# Side-chain recognition between a minibinder and a TM2 domain-containing protein

The target is a bacterial TM2 domain-containing protein.

Target sequence: MTYKSKMTAGLLGIFLGALGVHNFYLGYTTKGMIQLLMTLLSCGTLGVVSEIWGLVEGIMILTGSINQDGKGLPLKE

Starting minibinder sequence: MSEEEEDELIEFAAERAAELIIRFAERRGLSPEQTLAFAEAIVQILLALYDEEPIERFRRRLFRILRRLLRERRRAQQ

All interfaces described here are computer models, and the effects on binding are predictions drawn from those models rather than measurements.

## Polar contacts of the loop and first helix

Step 1 makes the substitution Y50K in the starting binder, and the result is a large predicted loss. Y50 lies in the loop between the binder's second and third helices, where it hydrogen-bonds to target W53 and E57 and rests against target E57 and M60. Lysine could in principle pair with the glutamate, yet the variant cannot be placed reliably on the target. A flexible, charged chain is probably a poor replacement for a flat ring tipped with a hydroxyl. The starting design remains the parent, the best design so far and the one on which the next substitution is made.

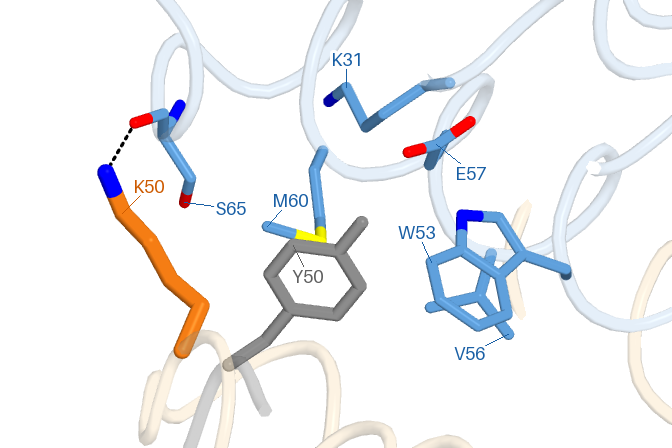
Binder substitution Y50K, with the old side chain in gray, the new one in orange and target residues including W53, E57 and M60 in blue. In every panel, a dashed line is a polar contact in that particular model; some don't hold up in repeat predictions, and the text doesn't count them.

Step 2 tries Y50H at the same position, and this variant is predicted to bind more weakly than the parent. Histidine keeps an aromatic ring and can form hydrogen bonds, which may be why it costs less than lysine. It is shorter than tyrosine, however, and may not reach target W53 and E57. No dependable bound structure emerges to confirm this, and Y50 stays.

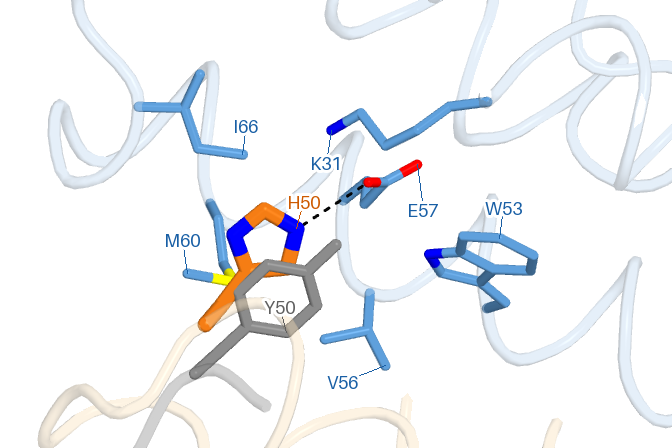
Binder substitution Y50H, shown with target K31, W53, V56, E57, M60 and I66.

Step 3 combines R16G and R27T in the binder's first helix, for a large predicted loss. In the parent, R16 forms a salt bridge with target E51 and lies against target L55, whereas R27 only grazes target V48. The variant's position on the target is uncertain. Glycine removes the salt bridge and tends to destabilize helices, making R16G the likelier cause, although the two substitutions are not tested separately. Neither is kept.

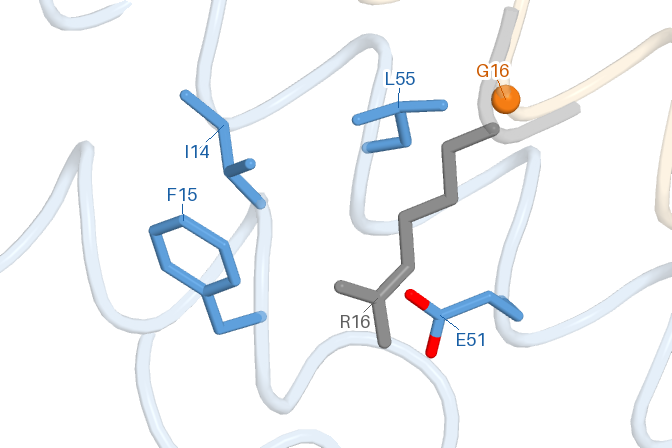
Binder substitution R16G, shown with target I14, F15, E51 and L55.

Step 4 introduces F24E, farther along the first helix, and yields a predicted gain. The phenylalanine lies against target G44, T45 and V48, where a loop runs into a helix. Glutamate stays in contact with T45 and V48 and adds hydrogen bonds to both the backbone and the side chain of T45. Backbone NH groups at the start of a helix often lack partners, so a carboxylate plausibly suits this spot better than a nonpolar ring. The F24E design becomes the parent.

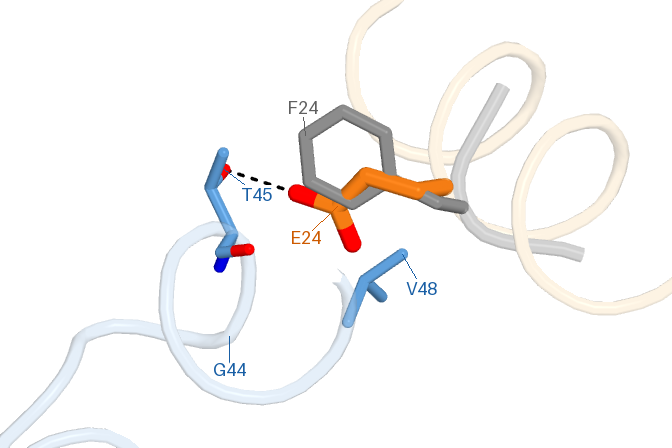
Binder substitution F24E beside target G44, T45 and V48.

## The second helix and the length of the first

Step 5, L47K in the binder's second helix, leaves predicted binding essentially unchanged. Neither the leucine nor the lysine makes lasting contact with the target, which probably explains why a new charge matters so little here. The parent keeps L47.

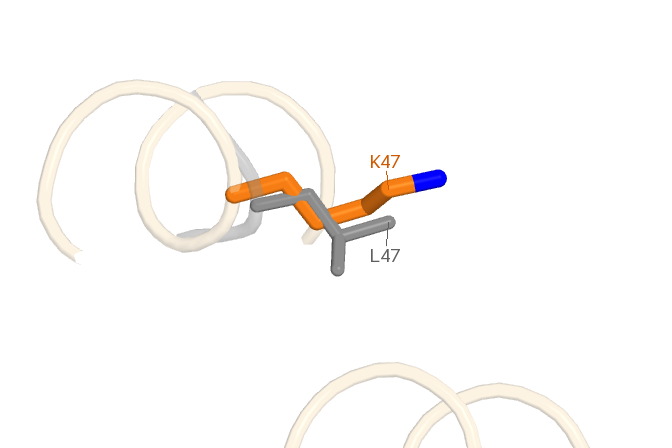
Binder substitution L47K, with no target residue near enough to be drawn.

Step 6 pairs E6R with L9K near the start of the first helix, and the design is predicted to bind more weakly. Binder position 6 touches target T63 with either side chain. L9 sits among target I14, I59 and L62, and lysine keeps I14 and L62 but loses I59. Elsewhere, binder M1 and P54 gain contacts, while binder R28 loses its hydrogen bond to the backbone of target C43 and binder F38 parts from target V49. Placing a charge in a nonpolar patch is a plausible cost, though its share cannot be separated from that of E6R. Both are set aside.

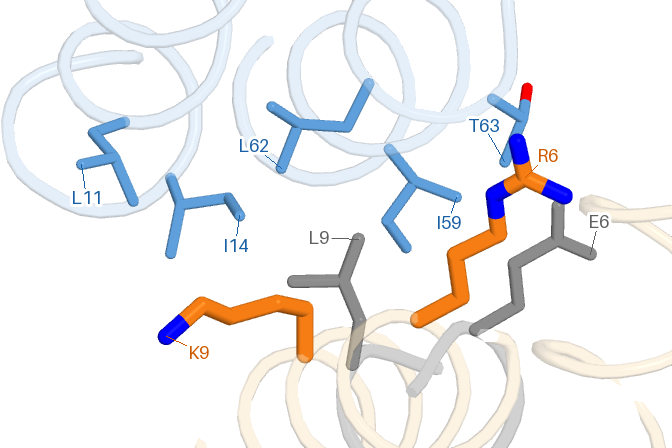
Binder substitutions L9K and E6R, shown with target L11, I14, I59, L62 and T63.

Step 7 makes F12L and R28Y, both in the first helix, and brings a predicted loss. F12 leans on target I14 and F15, while the smaller leucine has no persistent partner. R28 hydrogen-bonds to target T45 and the backbone of target C43, while tyrosine merely brushes T45. Binder L9 and F38 also lose contact with target I59 and V48, respectively. Each substitution removes interactions, so either or both could be responsible, and the parent is unchanged.

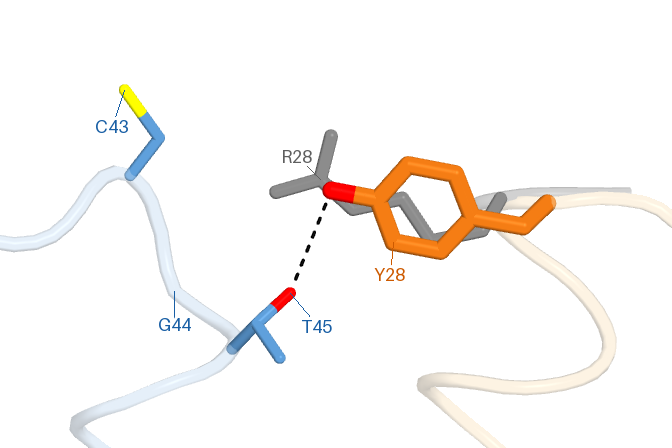
Binder substitution R28Y beside target C43, G44 and T45.

With A13M and R16I, the design of step 8 is predicted to bind far more weakly. In the parent's first helix, the small A13 fits against target L55 and I59, and R16 pairs with target E51. Methionine may be too bulky for that close approach, and isoleucine cannot form a salt bridge. These explanations rest on the parent's structure, since the variant has no trustworthy bound arrangement. The pair is discarded.

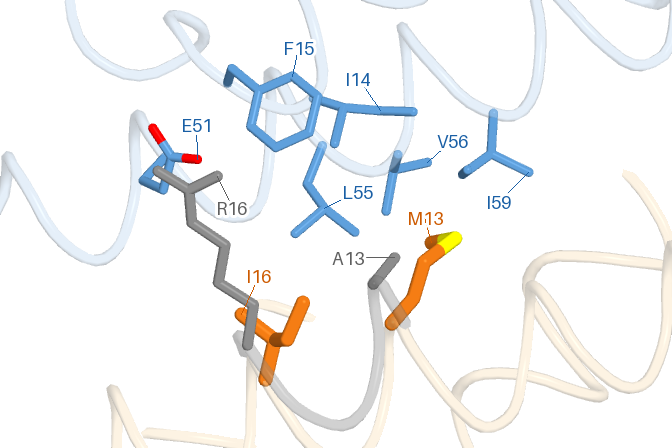
Binder substitutions A13M and R16I, with target residues including E51, L55 and I59.

## Around target I52, W53 and V56

Step 9 joins R23E in the binder's first helix to F58I in its third, and the outcome is a predicted gain. Position 23 has no stable target contact before or after. F58 touches target I52 and V56, whereas isoleucine touches only V56, and binder L20 now reaches target I52. The smaller side chain may let the helices settle differently, or the charge reversal may act indirectly. The contacts do not show which substitution matters, and both pass into the new parent alongside F24E.

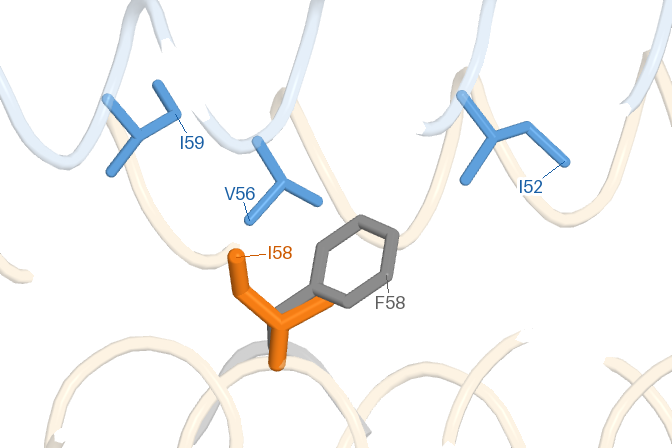
Binder substitution F58I, shown with target I52, V56 and I59.

In step 10, L46A in the second helix produces a large predicted loss. The leucine nestles against target W53 and V56, and with alanine the binder no longer takes up a well-defined position. Because this substitution is made alone, it points to L46 as a key residue, probably one that fills a nonpolar space a methyl group cannot. L46 is retained.

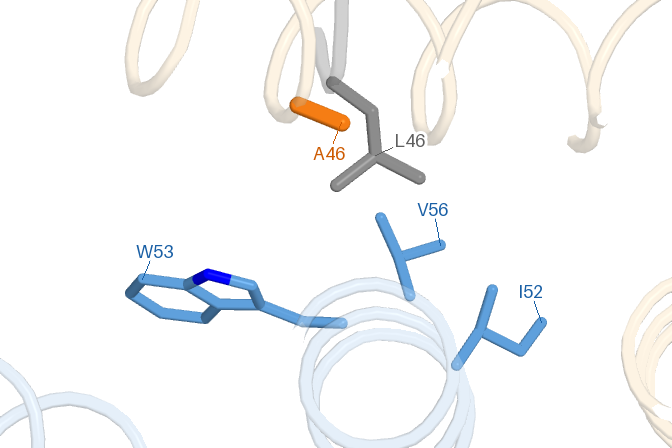
Binder substitution L46A, shown with target I52, W53 and V56.

Step 11 changes the neighboring residue with I45F, and the design is predicted to bind more tightly. Isoleucine has no consistent contact with the target, but phenylalanine reaches target W53. The longer aromatic side chain likely helps by covering more of the tryptophan's broad ring. Contacts along the third helix also change, as binder P54 meets target M60 and binder I55 leaves target V56 and M60. I45F is carried forward with F24E, R23E and F58I.

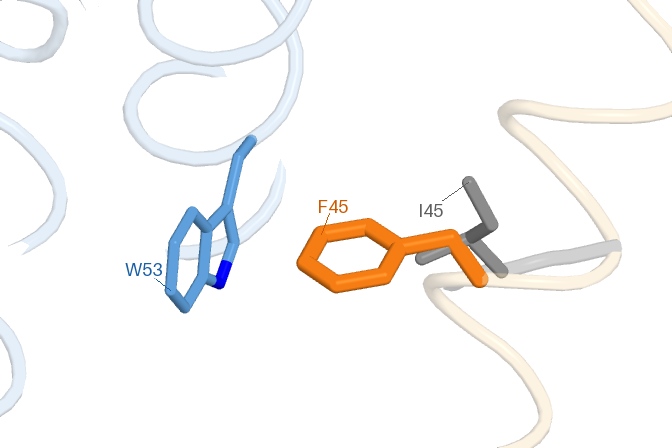
Binder substitution I45F beside target W53.

Step 12 returns to the third helix with I58R, at a large predicted loss. Isoleucine rests on target V56, while arginine finds no regular partner. Binder F12 and P54 lose contacts too, and new ones at binder E24 and F45 evidently do not compensate. Both phenylalanine and isoleucine engage the target valine from position 58, which suggests that the site calls for a nonpolar side chain. The parent keeps I58.

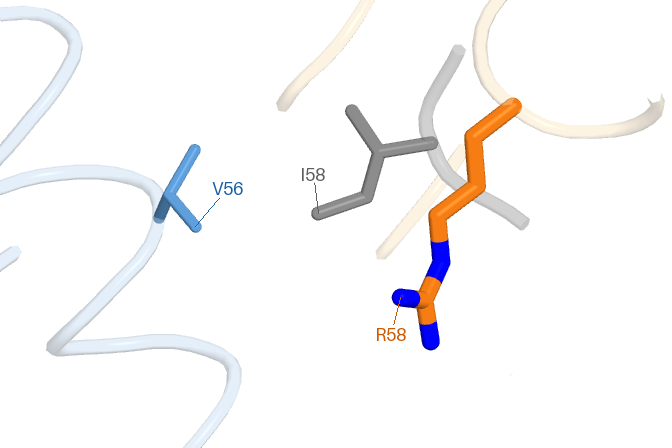
Binder substitution I58R beside target V56.

Step 13 combines A17F with L46A, and predicted binding is far weaker than the parent's. A17, in the first helix, lies close against target I52, and L46 covers target W53 and V56. The variant gives no reliable complex. Phenylalanine may crowd the target, but L46A alone causes a large predicted loss in step 10, so this result says little about A17F. Neither is adopted.

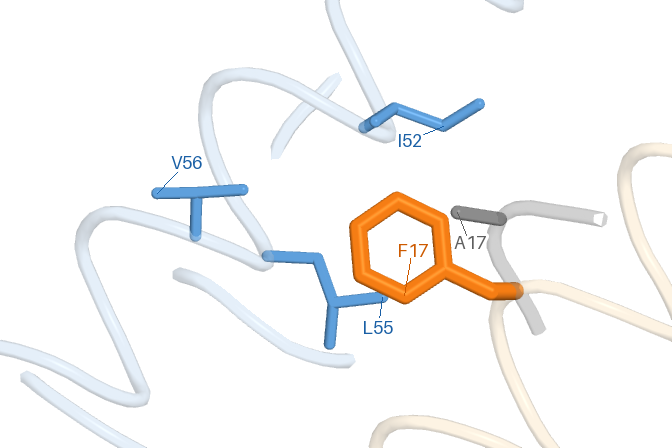
Binder substitution A17F, shown with target I52, L55 and V56.

## The target's glutamates and their surroundings

Step 14 makes R16Y alone in the first helix and gives a predicted loss. Tyrosine preserves the contact with target L55 but replaces the salt bridge to target E51 with a hydrogen bond. Farther away, binder Y50 loses its hydrogen bond to target W53, and packing shifts along the second and third helices. A neutral donor appears to be only a partial substitute for a positive charge. This fits the larger predicted losses with glycine and isoleucine, whose side chains offer neither, although each of those comes with a second substitution. R16 stays.

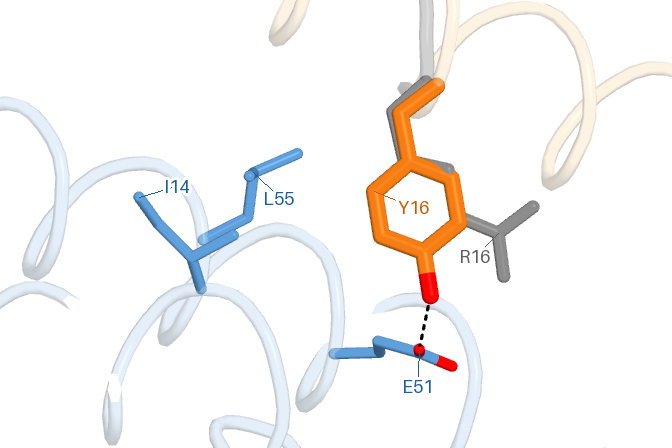
Binder substitution R16Y, shown with target I14, E51 and L55.

Step 15 places Y50V in the binder's loop, and the variant is predicted to bind much more weakly. Valine still touches target M60 but cannot hydrogen-bond to target W53 or E57. Binder F45, D51 and I55 pick up contacts, while L20, F38 and L46 each give one up. Together with the lysine and histidine results, this suggests that the site needs tyrosine's combination of ring, reach and hydroxyl. The parent is retained.

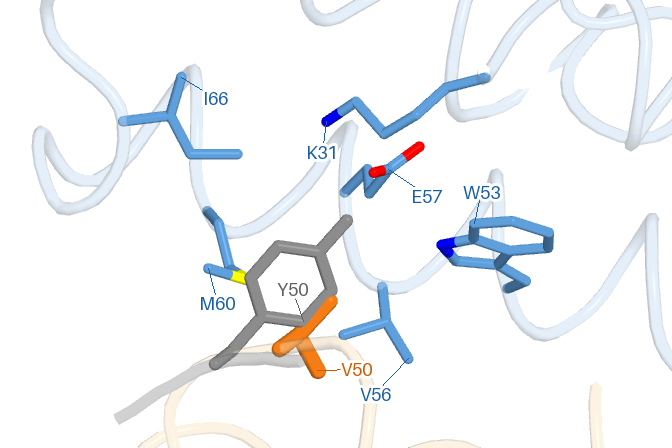
Binder substitution Y50V, with target residues including W53, E57 and M60.

Step 16, P54R in the third helix, makes no appreciable difference to predicted binding. Proline lies against target M60 and S65, whereas arginine touches target T63 and hydrogen-bonds to S65. Binder F12, F45 and E52 gain contacts as L9, A13 and L20 lose some. The changes may simply offset one another, and a new hydrogen bond need not help when water can serve as a partner instead. The substitution is not carried forward.

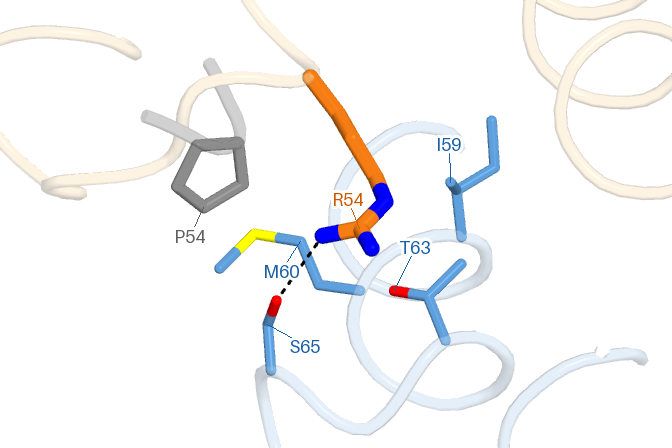
Binder substitution P54R, shown with target I59, M60, T63 and S65.

Step 17 pairs L20I in the first helix with L46F in the second, and a large predicted loss follows. Isoleucine keeps the contacts of L20 with target E51 and I52 and adds V48. Phenylalanine keeps those of L46 with target W53 and V56 and adds I52. These local contacts do not explain the result. Along the first helix, however, A13 loses target L55, E24 no longer lies against target T45, and R28 loses its hydrogen bond to the backbone of target C43. The reshaped side chains may push that helix out of position, though neither can be singled out. Both are rejected.

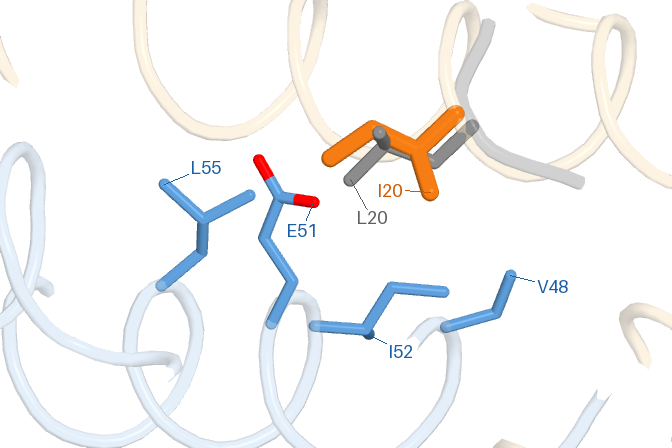
Binder substitution L20I, shown with target V48, E51, I52 and L55.

## The interface as a whole

The best design is the one from step 11, which carries R23E, F24E, I45F and F58I. It is predicted to bind far more tightly than the starting design, and its interface is modeled with confidence.

Final sequence: MSEEEEDELIEFAAERAAELIIEEAERRGLSPEQTLAFAEAIVQFLLALYDEEPIERIRRRLFRILRRLLRERRRAQQ

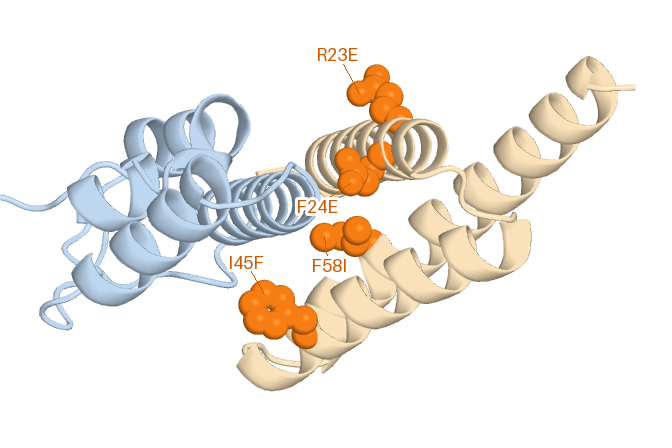
The whole final complex, with the target in pale blue, the binder in pale orange and the side chains introduced by R23E, F24E, I45F and F58I as orange spheres.

The predictions favor a binder that covers the target's nonpolar helical surface, from V48 to M60, with side chains of matching size. Leucine at binder position 46 lies against target W53 and V56, phenylalanine at 45 extends the cover over W53, and a nonpolar residue such as isoleucine at 58 meets V56. Binder L9, F12, A13, A17 and L20 add nonpolar contacts from the first helix, though the evidence for keeping them comes only from paired substitutions.

Around this core, the predictions favor specific polar partners: tyrosine at binder position 50 for target W53 and E57, arginine at 16 for target E51, and glutamate at 24 for target T45. Arginine at 28, which reaches the backbone of target C43, probably contributes as well. Binder positions 47 and 54 tolerate the positive charges tried there, with no predicted benefit. The changes to avoid are replacing Y50, removing the charge of R16, shrinking L46 and putting a charge at position 58. With less certainty, the predictions also argue against a charge at binder position 9 and extra bulk at 13 or 46.